# Designing a minibinder against ribosomal protein uL29

The target was the bacterial large ribosomal subunit protein uL29.

Target sequence: MRKDEFLNEIRDFDIDALRARNRELKMELMKLRFRKSFDTGFKEGWRLSQLRKDIARVQTVINEKLREGDNKRD

Starting binder: MSIEEAARRFKENPSLETLREFIAAAKEAFREEIREDPGLESLIDQAGKRLSKLVREGRKGRGRINEIADLMVEDYRELRQ

Predicted complex (target, then binder):
């Protein structure tokens, strides 16, 4: 959950690892959205919000790395 | 059949047949994700059971059917980005 720890961790990942992490987060979000839709006792709205934030953070780092790759063209 | 086409057909004509087509299309669309996390297949099956109940409710279930079908297509698109 810690923003600083999360960002520090993902900034060490390469693009492929970042995409895998983002895919994991999106899968968790999807599973929670299913539960929200079908489960009358759903009480994890805070986790939906956290997952959306984490996905956005990972996407931001991905975009930063892609911008660097475009500038340095392999 | 794509999950988008199956969802469209299901929303246009909610029936057990179009539901079966939609669930099958969803499992195919998420096959890699199911391999990674088999619990996702269980969630899709749970969705199918609830959608079956909604189909039997006729018009009363229509709004919820549309909502759930759209949710699954949206999730697919998010994962493919």

Nothing was measured in the lab; all structures and effects on binding were computed.

## Around target Arg23, Lys26 and Lys31

Trial 1 made the swaps D37N and R80E, and the takeaway was that predicted binding deteriorated. Binder Asp37 had formed a salt bridge with target Lys31, while binder Arg80 had sat near the like-charged target Arg23. The variant could not be placed reliably, so blaming the loss of the aspartate's charge is only an inference. The starting design was kept.

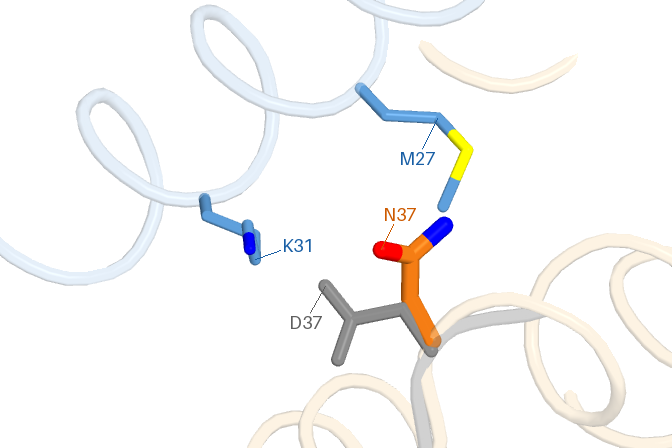
D37N laid onto the earlier pose near target Met27 and Lys31, with the old side chain gray, the new one orange and target residues blue. Each close-up shows one of several predicted models, with close polar atoms joined by dashes; some don't hold up in repeat predictions, and the text doesn't count them.

In trial 2, the E33K, E78L and Q81M variant was predicted to perform worse than the starting design. Binder Glu33 had paired with target Arg23, while binder Glu78 made a backbone hydrogen bond to target Lys26, which binder Gln81 only grazed. No dependable complex emerged, though a lysine facing an arginine could have turned attraction into repulsion.

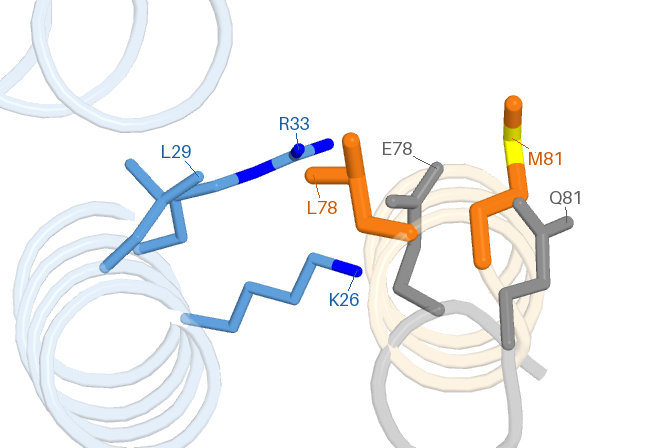
E78L and Q81M beside target Lys26, Leu29 and Arg33.

## Along the target helix, from Phe38 to Arg23

The trial 3 sequence, containing R50Q, R64P and I68M, had about the same computed affinity and was not adopted. Binder Gln50 still lay against target Phe38 but lacked the arginine's hydrogen bond to its backbone. Binder Pro64 gave up a faint contact with target Ser37, and binder Met68 rested on Ser37 instead of Phe38. This edge of the site seemed tolerant.

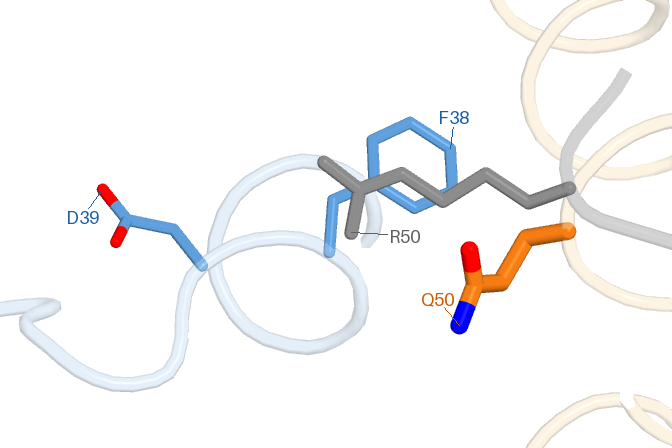
R50Q beside target Phe38 and Asp39.

Trial 4, with E33R and E74P, gave a predicted affinity loss. It removed the binder acids that had paired with target Arg23 and Arg33, respectively, and no trustworthy pose resulted. Proline cannot donate a backbone hydrogen bond, so it may also have disturbed binder helix 4.

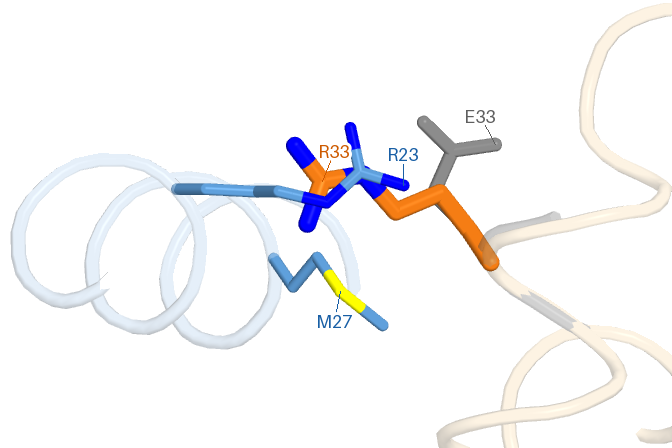
E33R laid onto the earlier pose, with target Arg23 and Met27.

## The patch at target Met30, Arg33 and Phe34

With F30M, R50W and D75F in trial 5, modelled binding appeared essentially unaffected. Binder Phe75 traded the aspartate's salt bridge to target Arg33 for packing across target Met27 and Met30. Binder position 30 lost its hold on target Met30, and binder Trp50 stayed against target Phe38. The whole pose shifted, and gains and losses may have cancelled.

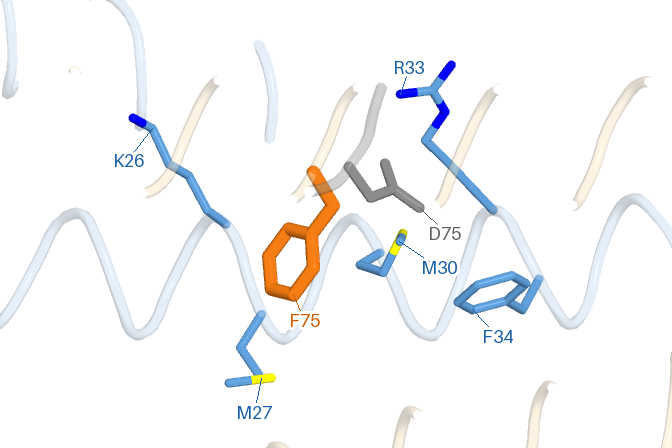
D75F among target Lys26, Met27, Met30, Arg33 and Phe34.

The takeaway for E36Q, D75M and E78D in trial 6 was that predicted binding held steady. Binder Met75 spread over target Met30, Arg33 and Phe34, and binder Asp78 kept the backbone bond to target Lys26. The extra packing perhaps offset the salt bridges lost at binder positions 75 and 36, where glutamine only hydrogen-bonded to target Arg23. The start remained the best design so far.

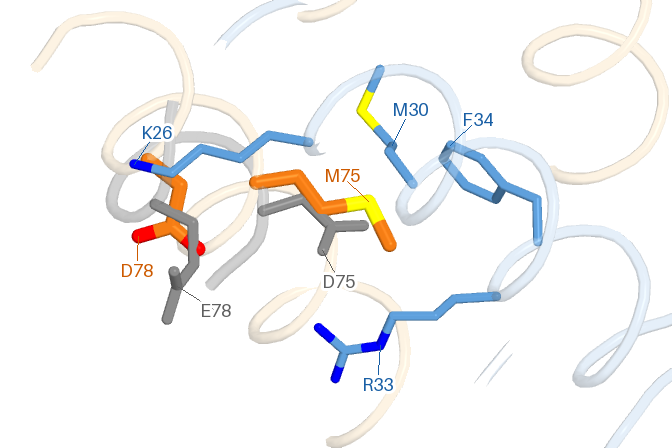
D75M and E78D with target Lys26, Met30, Arg33 and Phe34.

Against the target, the S42D and D75S variant of trial 7 was predicted to perform better than the best design so far. Binder position 42 had no lasting target contact before or after. Binder Ser75 gave up the salt bridge to target Arg33 but nestled against target Met30 and Phe34. A small, uncharged residue may suit that greasy patch, although neither swap was tested alone. Both were carried forward.

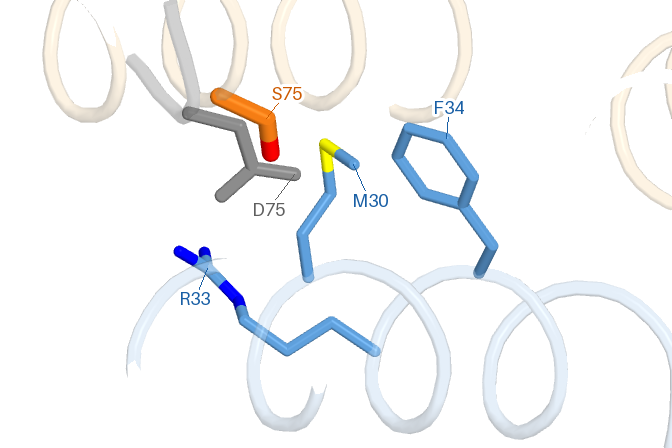
D75S beside target Met30, Arg33 and Phe34.

The sequence containing Q46L, I68T and L71Q, trial 8, was modelled as binding more loosely. Binder Leu46 and Thr68 both settled against target Phe38, but target Phe34 lost contact with binder positions 71 and 75. Nonpolar cover for the Phe34 ring plausibly mattered more than the added packing nearby.

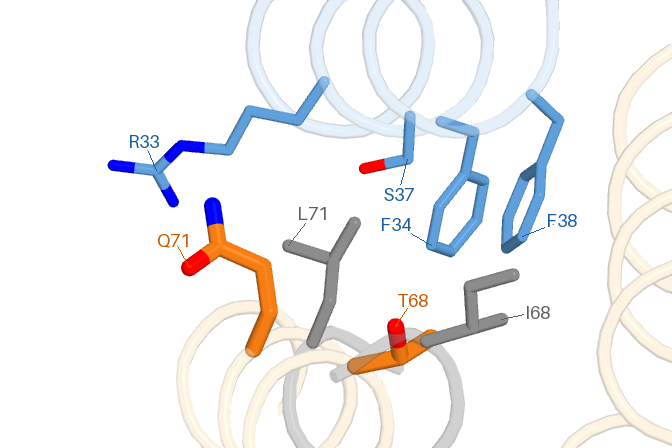
L71Q and I68T with target Arg33, Phe34, Ser37 and Phe38.

## The rim at target Arg23 and Met27

Trial 9 combined E33K and D37N, and predicted affinity fell. Binder Lys33 still touched target Met27, but the salt bridges from binder positions 33 and 36 to target Arg23 disappeared, as did the one from position 37 to target Lys31. This suggested that the target's basic rim preferred acidic partners.

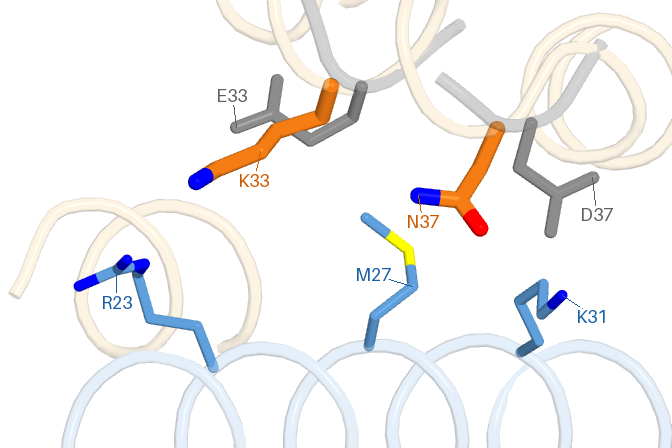
E33K and D37N facing target Arg23, Met27 and Lys31.

In the presence of L71F, E78M and L79F in trial 10, computed binding appeared greatly diminished. Binder Phe71 kept the leucine's partners, but binder Met78 lost the salt bridge that glutamate had by then formed with target Arg33. Binder Phe79 reached target Arg23 and left target Met30. The missing charge, the bulky rings or both could have been responsible.

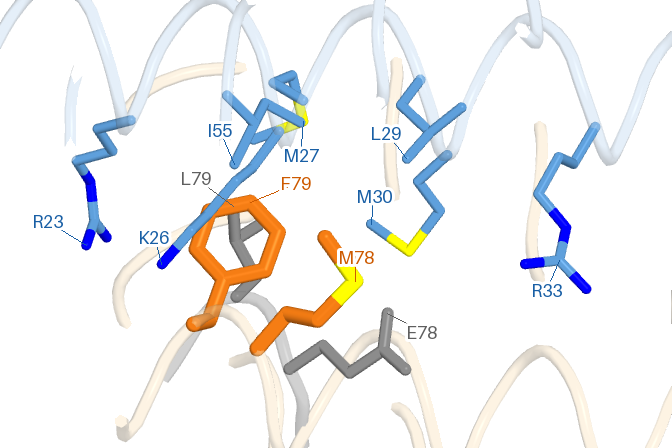
L79F and E78M with target residues including Arg23, Lys26, Met27, Met30 and Arg33.

For trial 11, with E33K, E36W and A47F, the takeaway was that predicted binding deteriorated sharply. Target Arg23 again lost its acidic partners, and binder Trp36 found no stable contact in return. Binder Phe47 reached target Phe34 as well as Phe38, but binder Leu40 and Ser75 came away from Phe34, as though the large ring had crowded them out.

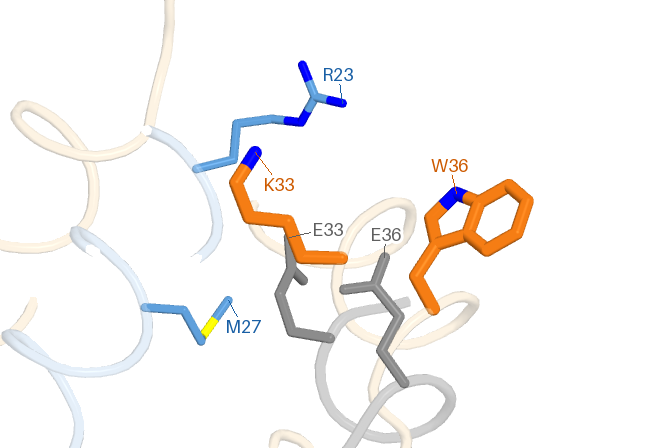
E33K and E36W near target Arg23 and Met27.

## Target Phe34 and Phe38, and the Lys26 edge

In trial 12, the A47I and L79H variant was predicted to outperform the best design so far. Where alanine had touched only target Phe38, binder Ile47 also met target Phe34. Binder Phe30 and Ile44 joined it on Phe34, and binder Leu43 gained Phe38. Binder His79 stayed against target Lys26 and Met27 but left Met30. Better enclosure of the target's rings may have outweighed the salt bridges lost at target Arg23. Both swaps were kept.

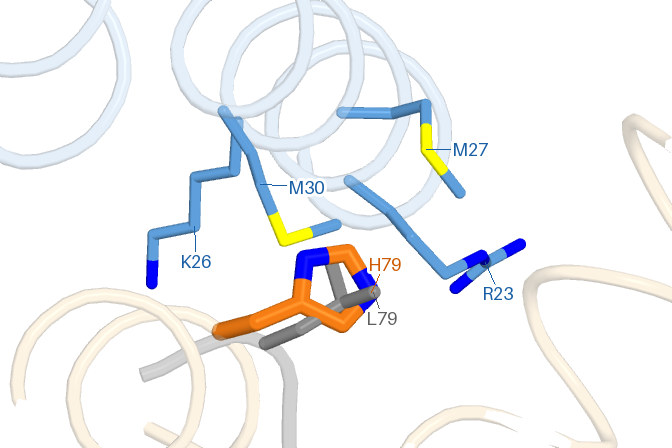
L79H beside target Arg23, Lys26, Met27 and Met30.

The trial 13 sequence, containing I47F and I68R, was predicted to bind far more loosely. Binder Phe47 only brushed target Ser37 and Phe38, and neither it nor binder Phe30 held target Phe34. Binder Arg68 took over a hydrogen bond to the target Ser37 backbone from binder Arg64, and binder Arg50 gained one to the Phe38 backbone. As in trial 11, phenylalanine may have been too large for position 47.

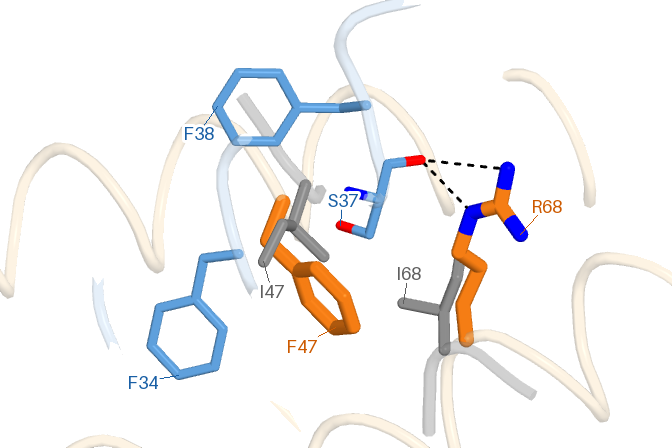
I47F and I68R with target Phe34, Ser37 and Phe38.

Trial 14, with E33Q, L43Q and Q46D, gave a large predicted affinity loss. Binder Leu43 had lain across target Lys31, Phe34 and Phe38, with binder Gln46 on Phe38 and binder Glu33 on target Met27. The variant's placement was uncertain, but a more polar helix 3 would be expected to match the target's aromatic surface poorly.

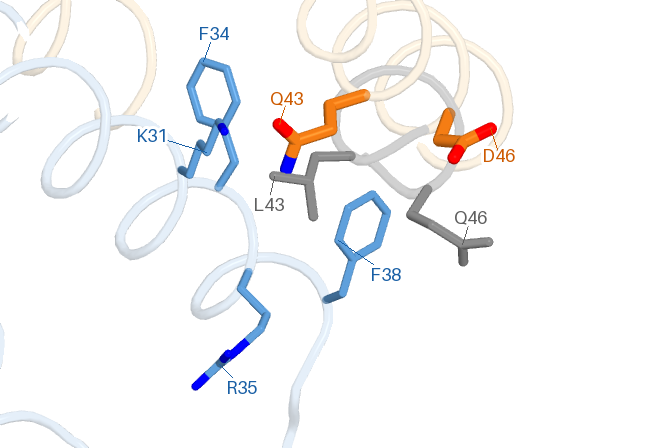
L43Q and Q46D with target Lys31, Phe34, Arg35 and Phe38.

With F30I, R50E and S75A in trial 15, modelled binding appeared enhanced. Binder Ile30 retained target Met30 and Phe34, and binder Glu50 retained target Phe38. Binder Ala75 sat against target Arg33 and Phe34, while binder Ile68 gained Phe38 and binder Leu71 moved from Arg33 to target Ser37. Alanine favors helices more than serine does, and added negative charge may suit this basic site, but the contributions could not be separated. All three swaps were carried forward.

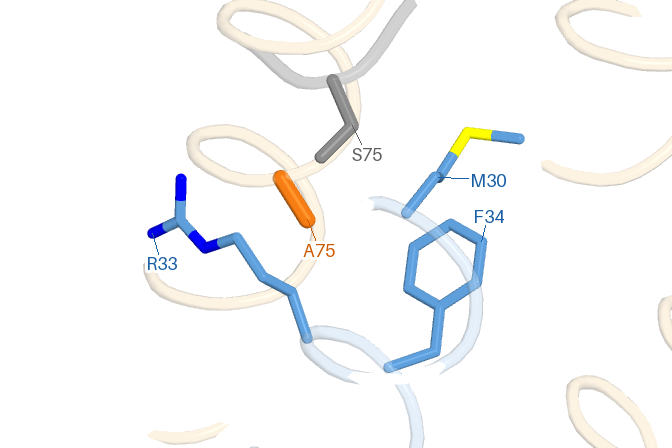
S75A beside target Met30, Arg33 and Phe34.

## The face of binder helix 4

The takeaway for D37A and A75G in trial 16 was weaker predicted binding. Binder Ala37 could not keep the salt bridge to target Lys31, and binder Gly75 hardly reached target Arg33 and Phe34. Glycine lacks alanine's methyl group and tends to loosen helices, so it may have been too small even for this position.

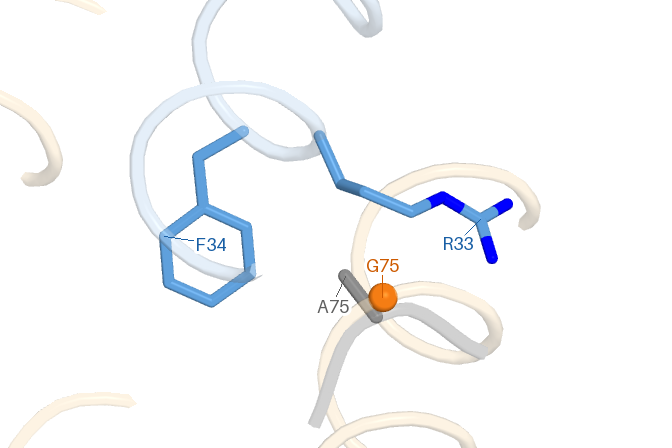
A75G beside target Arg33 and Phe34.

In trial 17, the E36Q, I44H and M72E variant was predicted to perform far worse than the best design so far. Binder Gln36 lost the salt bridge to target Arg23. Binder His44 and Glu72 both still touched target Phe34, and Glu72 added a hydrogen bond to target Ser37. Contact alone need not help: burying polar groups against a phenyl ring probably cost them favorable interactions with water.

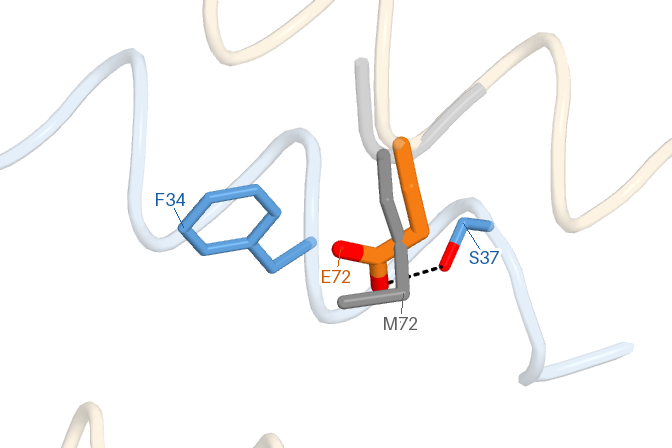
M72E beside target Phe34 and Ser37.

The sequence containing R9K and H79L, trial 18, was computed to bind much more loosely. Binder position 9 had no steady partner on the target either way. Binder Leu79 covered target Lys26, Met27 and Met30 but lacked the backbone hydrogen bond to Lys26 seen with histidine, and binder Ile68 slipped off target Phe38. This pointed toward histidine at 79, although the contacts hardly explained so large a drop.

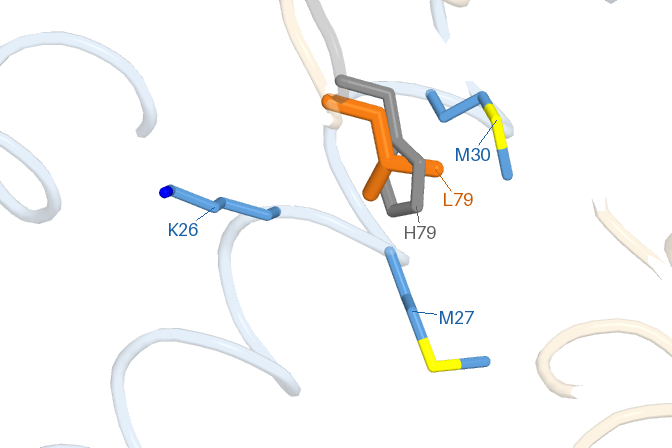
H79L beside target Lys26, Met27 and Met30.

Trial 19 brought together E33H, E50L and A75P, and predicted affinity fell steeply. Binder Glu33 had rested on target Met27 and Met30, binder Glu50 on target Phe38, and binder Ala75 on target Arg33 and Phe34. There was no reliable complex to inspect, but proline may have distorted helix 4 just where it met the target.

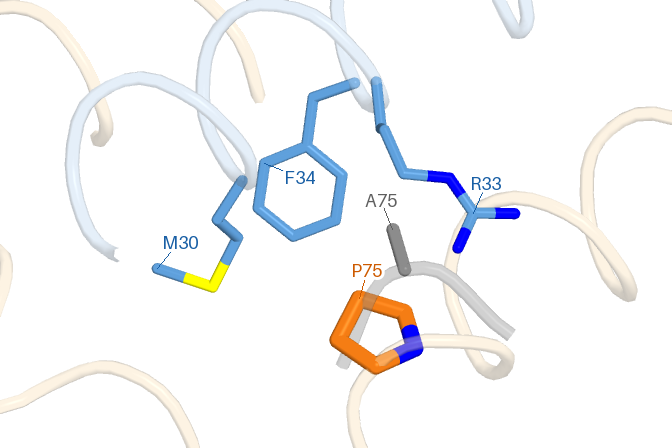
A75P laid onto the earlier pose, with target Met30, Arg33 and Phe34.

## The whole interface

The best design overall came from trial 15 and carried F30I, S42D, A47I, R50E, D75A and L79H. It was predicted to bind far better than the start, and its interface was modelled with confidence.

Final binder: MSIEEAARRFKENPSLETLREFIAAAKEAIREEIREDPGLEDLIDQIGKELSKLVREGRKGRGRINEIADLMVEAYREHRQ

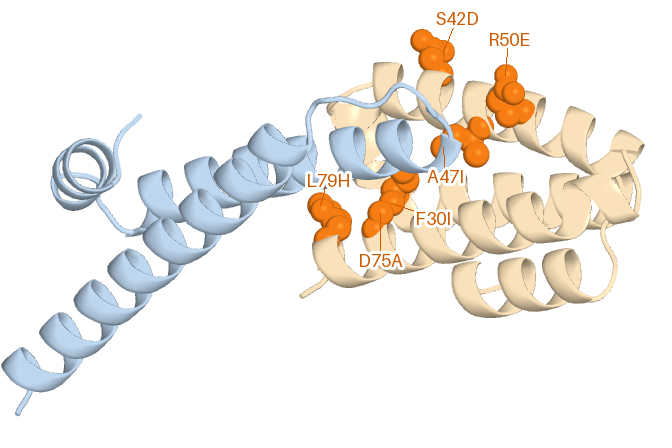
The final complex, with the target pale blue, the binder pale orange and side chains that differ from the start as orange spheres.

The predictions favored a nonpolar cradle around target Met30, Phe34 and Phe38, built from binder Ile30, Leu40, Leu43, Ile44, Ile47, Ile68 and Met72, with Leu71 alongside and a small, uncharged residue such as alanine at 75. Around it, they favored acids facing the target's bases: binder Glu36 at Arg23, Asp37 at Lys31, and Glu74 and Glu78 at Arg33. They also favored binder His79 beside target Lys26, and every variant that replaced binder Glu33 fared worse.

Because swaps always came in groups, these preferences for single positions are inferences. With that caution, the predictions argued against positive charge at binder position 33, polar residues at 43, 44, 71 and 72, phenylalanine at 47 or 79, glycine at 75, and proline at 74 or 75.